The target was a DUF6455 domain-containing protein from Rhodobacterales, possibly a single domain of it.

Target sequence: MQSYQKISRHARLVEHMADALGVDLVENLMEGVLTPEELDAAVLSCTGCPNPEGCDHWLETHDDGQAEETPDYCRNAQLFRELRALARD

Starting minibinder: GVNIPIKPIEISDDPEHAAIHMLFLHRAAKRMGPKYGERHKRLLEKLEAAMDAGDEEGMKAVIAEIKEATDELVKDYYRRKAAALAAQ

All structures and binding outcomes here were computed by a predictive model, and none was measured in an experiment.

## Variant 1: position 27

The first replacement was R to E at position 27, in the binder's first helix, where the arginine formed a salt bridge with target E15. The variant ranked better than the starting design and became the current lead.

E27 only grazed target E15 and V26. Binder F24 gained contact with target L25, while binder I20 lost target I7. Giving up a salt bridge is no obvious route to improvement, but removing the long arginine may have let the neighbouring F24 settle more favorably.

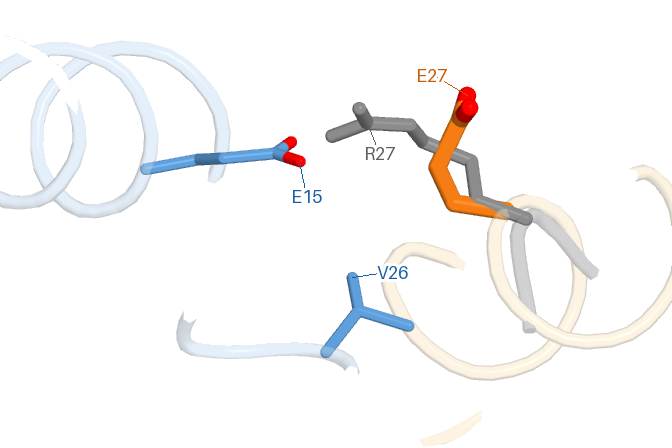
R to E at position 27, with the old side chain in gray, the new one in orange, and target E15 and V26 in blue. Each close-up shows one of several predicted models, with close polar atoms joined by dashes; the text goes by what most predictions agree on, which may be fewer bonds.

## Variant 2: position 10

E to K at position 10 reversed the charge of a loop residue that just brushed target P36. The ranking hardly moved, and the current lead stayed.

The lysine was equally peripheral, which probably explains why its charge mattered little. Added contacts elsewhere, including binder I20 with target I7, brought no clear benefit.

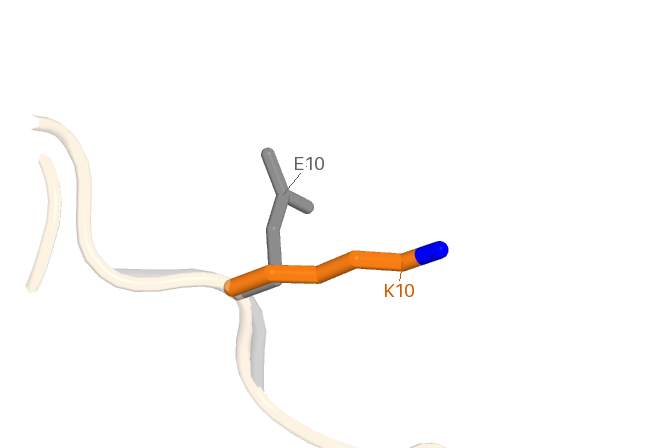
E to K at position 10, with no target residue near enough to be drawn.

## Variant 3: position 23

Binder L23, in the first helix, lay against target I7, S8 and A11. With L to I at position 23, the design scored level with the current lead, so leucine was retained.

Isoleucine kept target S8 and A11 but lost I7, suggesting that this particular contact was dispensable.

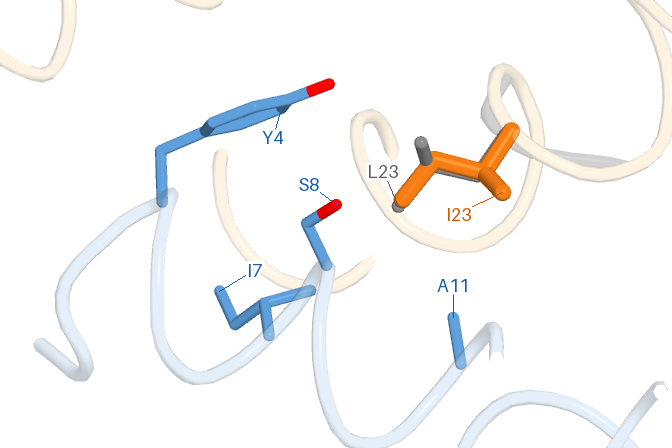
L to I at position 23, beside target Y4, I7, S8 and A11.

## Variant 4: position 48

In the second helix, E to M at position 48 replaced a glutamate that rested on target Y4 and hydrogen-bonded to Q5. This variant scored below the current lead and was dropped.

Methionine still met target Y4 but made no bond to Q5. Binder A19 also lost target Y4, and binder E16 lost both its packing and its backbone hydrogen bond with target Q2. The glutamate may have helped position the target's N-terminal end against the binder.

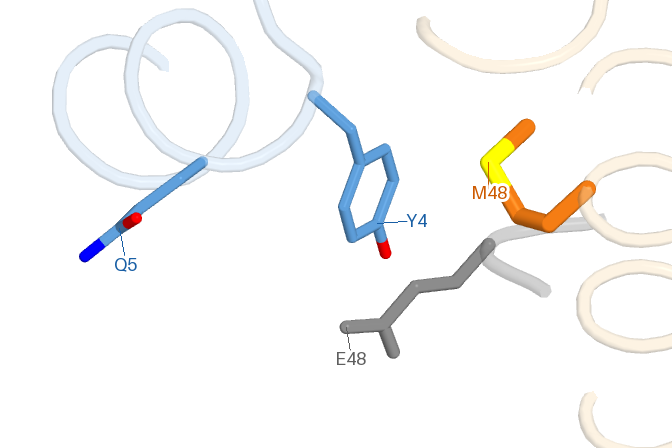
E to M at position 48, with target Y4 and Q5.

## Variant 5: position 48

E to Y at position 48 put an aromatic ring in place of the same glutamate, the partner of target Y4 and Q5. It ranked worse than the current lead, and E48 remained.

Tyrosine touched target Y4 without bonding to Q5. Binder A19 again came away from target Y4, and binder E16 lost packing with target Q2 and I7. Contact with Y4 alone was apparently not enough to stand in for the glutamate.

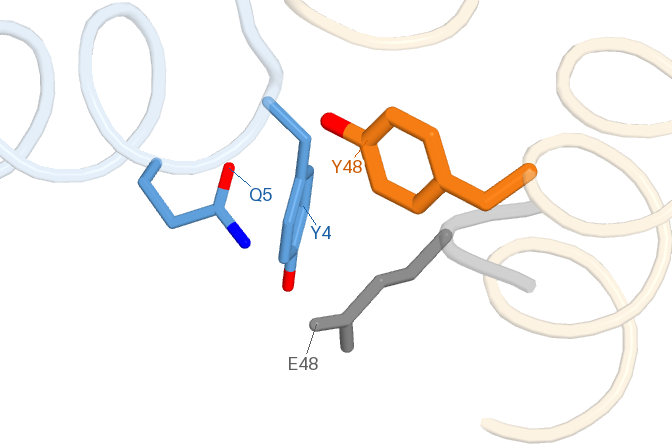
E to Y at position 48, with target Y4 and Q5.

## Variant 6: position 17

Binder H17 sat against target D40 from the first helix. H to W at position 17 scored below the current lead and was not carried forward.

The indole spread across target I7, D40, V43 and L44. However, binder E16 lost target M1 and its hydrogen bond to the Q2 backbone, and binder K7 lost its bond to the backbone of target E31. The larger ring plausibly shifted the partners, gaining local packing at the expense of polar contacts elsewhere.

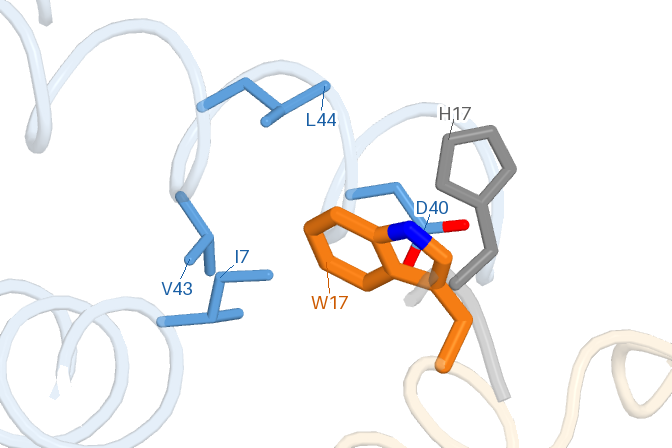
H to W at position 17, among target I7, D40, V43 and L44.

## Variant 7: position 77

Y to Q at position 77 changed a third-helix residue that lay on target M30 and E31 and hydrogen-bonded to the latter. The design ranked far worse than the current lead and was discarded.

Glutamine retained only target M30. Binder L73 lost its contact with that methionine, and binder Y78 its hydrogen bond to the methionine's backbone. The tyrosine seems to have supported this whole patch, offering a broad ring and a polar tip that flexible glutamine could not reproduce.

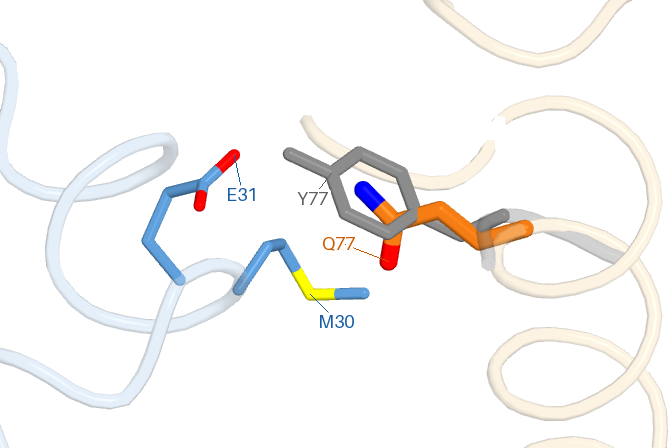
Y to Q at position 77, next to target M30 and E31.

## Variant 8: position 23

L to V at position 23 shortened the side chain that reached target I7, S8 and A11. The result was essentially a tie, leaving the current lead in place.

Valine touched only target A11, while binder P15 and M59 picked up target M1. Either those contacts compensated, or the leucine's extra reach contributed little.

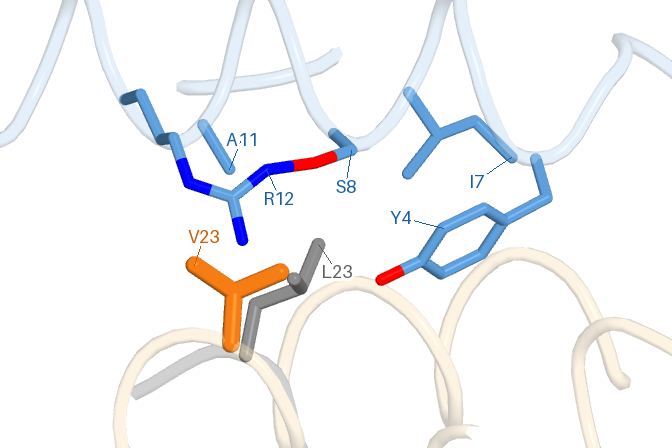
L to V at position 23, with target Y4, I7, S8, A11 and R12.

## Variant 9: position 21

In the first helix, binder H21 contacted target P36 and D40 and hydrogen-bonded to the aspartate. H to A at position 21 ranked about the same as the current lead and was not adopted.

Alanine scarcely reached target D40, and binder I20 regained target I7. Since the ring and its bond could go at so little cost, the histidine probably offered little net benefit.

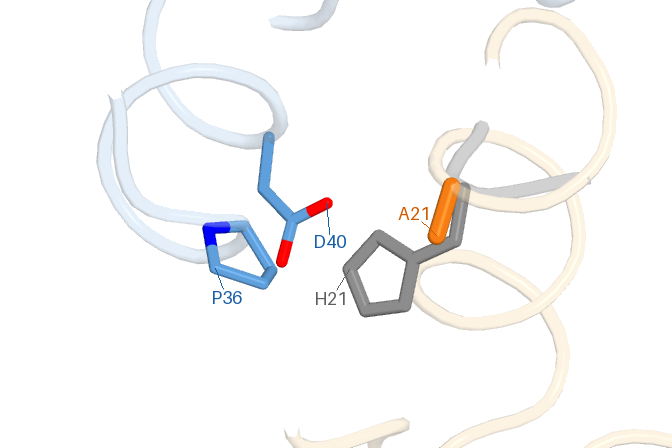
H to A at position 21, near target P36 and D40.

## Variant 10: position 78

Y to K at position 78 removed the third-helix tyrosine that hydrogen-bonded to the backbone of target M30. It scored far below the current lead, and the tyrosine stayed.

Lysine found no stable partner on the target. Binder K7 lost its bond to the target E31 backbone, and binder L25 lost target L29. A new salt bridge from binder K81 to target E27 did not make up the difference. The rigid ring had probably held its hydroxyl just where the target backbone could use it.

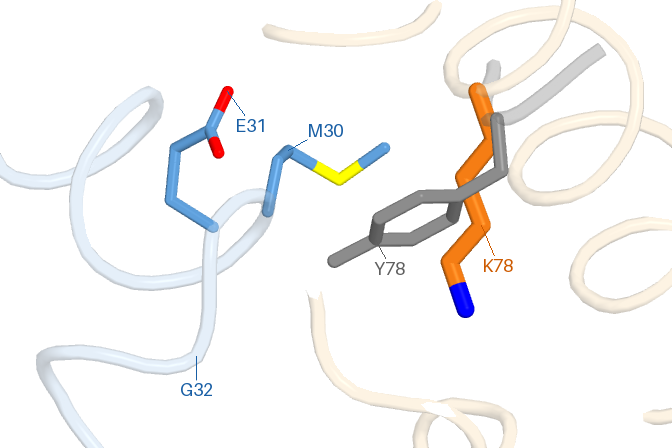
Y to K at position 78, with target M30, E31 and G32.

## Variant 11: position 24

Binder F24 projected from the first helix among target A11, E15, L25, L39 and V43. F to L at position 24 ranked worse than the current lead and was set aside.

Leucine kept target L25 and L39 and added L29, but gave up A11, E15 and V43. Although still hydrophobic, it appeared too small to span this largely nonpolar pocket as the ring had.

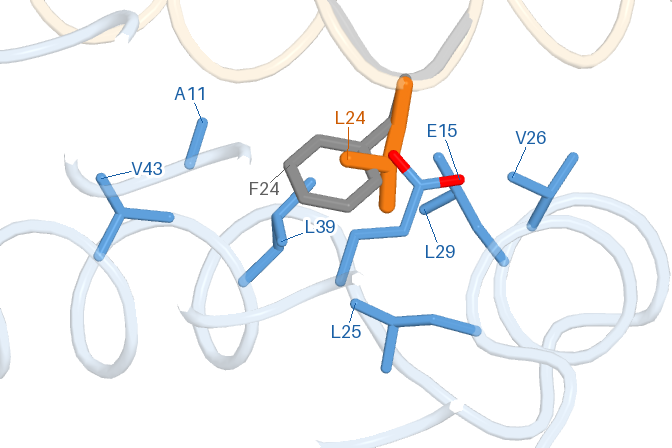
F to L at position 24, surrounded by target A11, E15, L25, V26, L29, L39 and V43.

## Variant 12: position 21

H to E at position 21 put an acid in place of the histidine that touched target P36 and bonded to D40. This design scored above the current lead and took its place, now carrying both E21 and E27.

The glutamate lay against target P36 and D40, and binder E16 gained target L44. The contacts do not readily explain the improvement: neighbouring carboxylates would normally repel, and the same E16 contact had appeared in variant 2 without benefit.

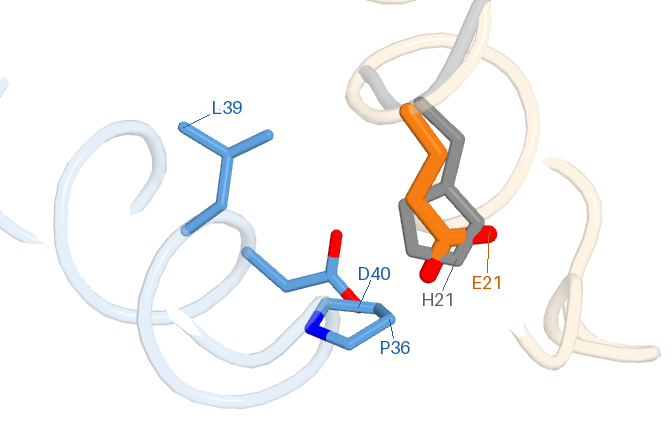
H to E at position 21, beside target P36, L39 and D40.

## Variant 13: position 27

Binder E27 was only marginally in contact with target E15 and V26. After E to V at position 27, the design ranked alongside the current lead, which kept its glutamate.

Both the valine and binder F24 now leaned on target V26. With an acid and a small hydrophobic residue performing alike, the earlier gain here more likely came from losing arginine than from acquiring a negative charge.

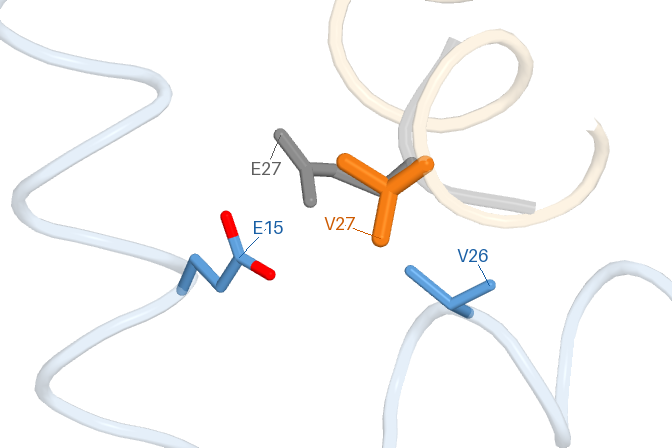
E to V at position 27, with target E15 and V26.

## Variant 14: position 23

L to F at position 23 enlarged the residue facing target I7, S8 and A11. It scored neither clearly above nor below the current lead and was not kept.

The ring held on to target A11 and exchanged I7 and S8 for R12. Every hydrophobic side chain tried here reached A11, and the surrounding surface seemed indifferent to their shapes.

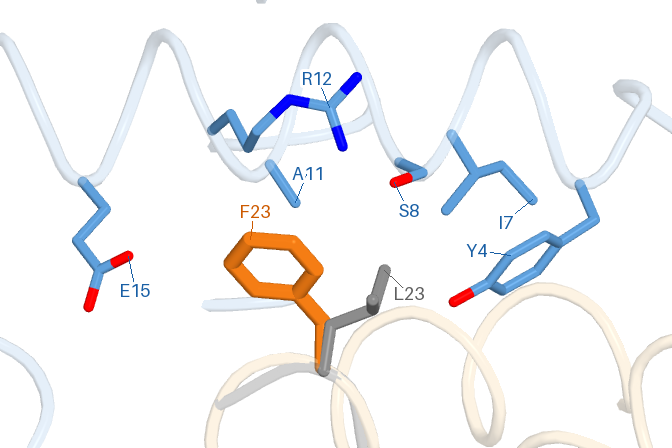
L to F at position 23, with target Y4, I7, S8, A11, R12 and E15.

## Variant 15: position 10

E to I at position 10 made the loop residue skimming target P36 hydrophobic. The ranking was much the same, so the current lead stood.

Isoleucine also made only glancing contact with the proline. As with lysine, the side chain probably lay too far out for its chemistry to count.

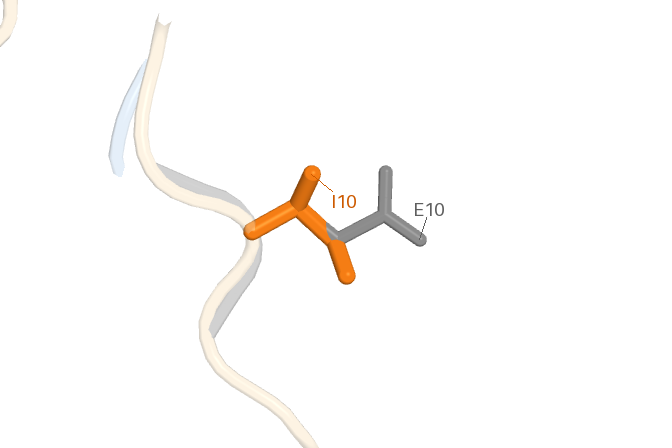
E to I at position 10, with no target residue close enough to show.

## Variant 16: position 25

Binder L25, in the first helix, made a hydrophobic contact with target L29. L to K at position 25 ranked worse than the current lead and went no further.

Lysine reached both target L29 and M30, but that placed a charged residue against nonpolar side chains, probably at a cost in lost hydration. Despite some gains elsewhere, binder F24 lost target V43, binder E16 lost target L44, and binder K7 lost its bond to the target E31 backbone.

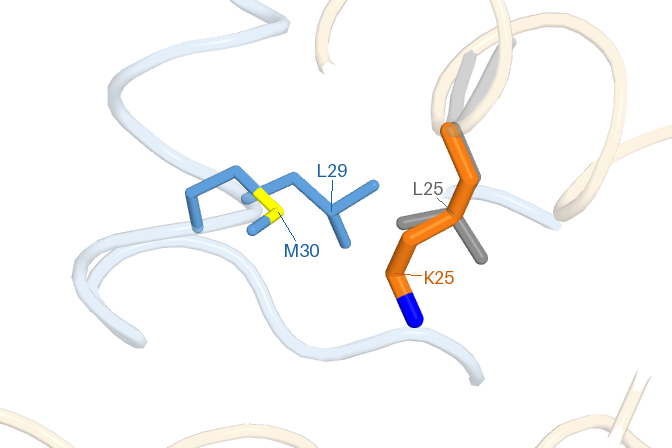
L to K at position 25, against target L29 and M30.

## Variant 17: position 7

K to F at position 7 replaced the loop lysine that hydrogen-bonded to the backbone of target E31. The variant scored on a par with the current lead, and lysine was retained.

Phenylalanine lay across target E31 and G32. Its packing may have offset the missing bond, or neither interaction may have mattered much.

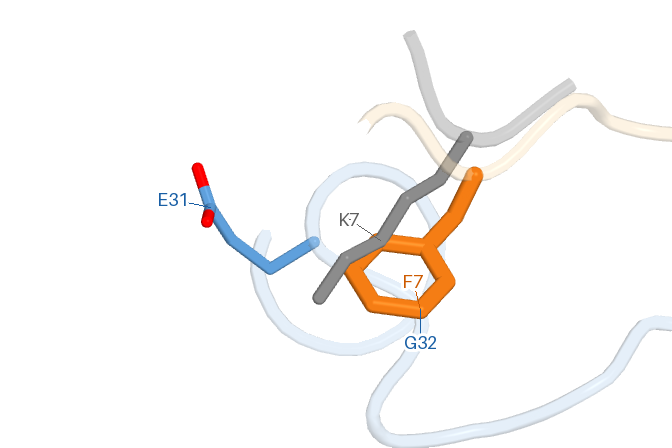
K to F at position 7, near target E31 and G32.

## Variant 18: position 24

F to K at position 24 exchanged the ring between target A11, E15, L25, L39 and V43 for a flexible, charged chain. It ranked far worse than the current lead and was rejected.

The binder could no longer be placed reliably on the target, so no new contacts could be read. Losing the ring and bringing a charge into a mostly hydrophobic pocket was the likely cause, even with target E15 nearby.

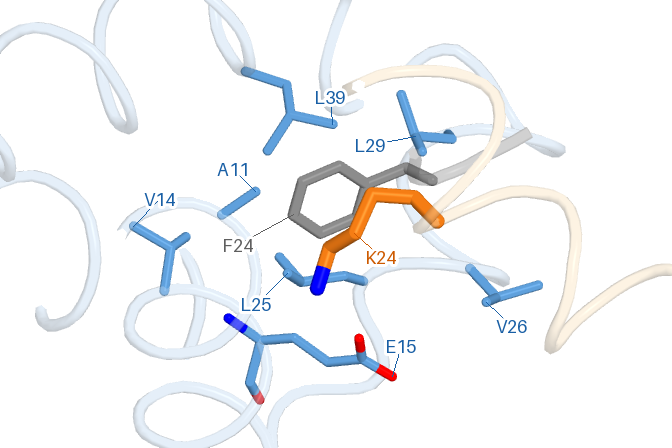
F to K at position 24, with target A11, V14, E15, L25, V26, L29 and L39.

## The final design and what the predictions favored

The best design was variant 12, combining R to E at position 27 with H to E at position 21. It ranked far better than the start, and its interface was predicted with confidence.

Final sequence: GVNIPIKPIEISDDPEHAAIEMLFLHEAAKRMGPKYGERHKRLLEKLEAAMDAGDEEGMKAVIAEIKEATDELVKDYYRRKAAALAAQ

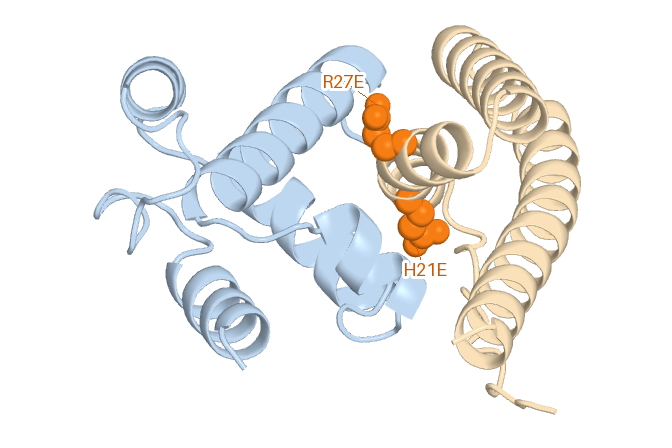
The final complex, with the target in pale blue, the binder in pale orange, and the side chains that differ from the start as orange spheres.

The predictions favored a hydrophobic center on the binder's first helix, with phenylalanine at position 24 spanning the pocket around target A11, L25, L39 and V43, and leucine at 25 against target L29. On the third helix they strongly favored the tyrosines at 77 and 78, which together supplied packing and hydrogen bonds at target M30 and E31. Near target Y4, they preferred glutamate at binder position 48 to methionine or tyrosine, although its bond to target Q5 was not evident in the final model. Binder E16, I20, R31 and K81 also made contacts but were never varied.

At binder position 21, glutamate ranked better than histidine, for reasons that remained unclear. At 27, glutamate was preferred to arginine, and valine served about as well. Position 23 accepted several hydrophobic shapes, and loop positions 7 and 10 tolerated the replacements tried.

For predicted binding, the changes to avoid were lysine in the hydrophobic center, a smaller residue at 24, loss of either tyrosine, and a bulky tryptophan at 17. The predictions favored keeping the central pocket filled and the contacts around target Y4 and M30 intact over simply adding contact at any one side chain.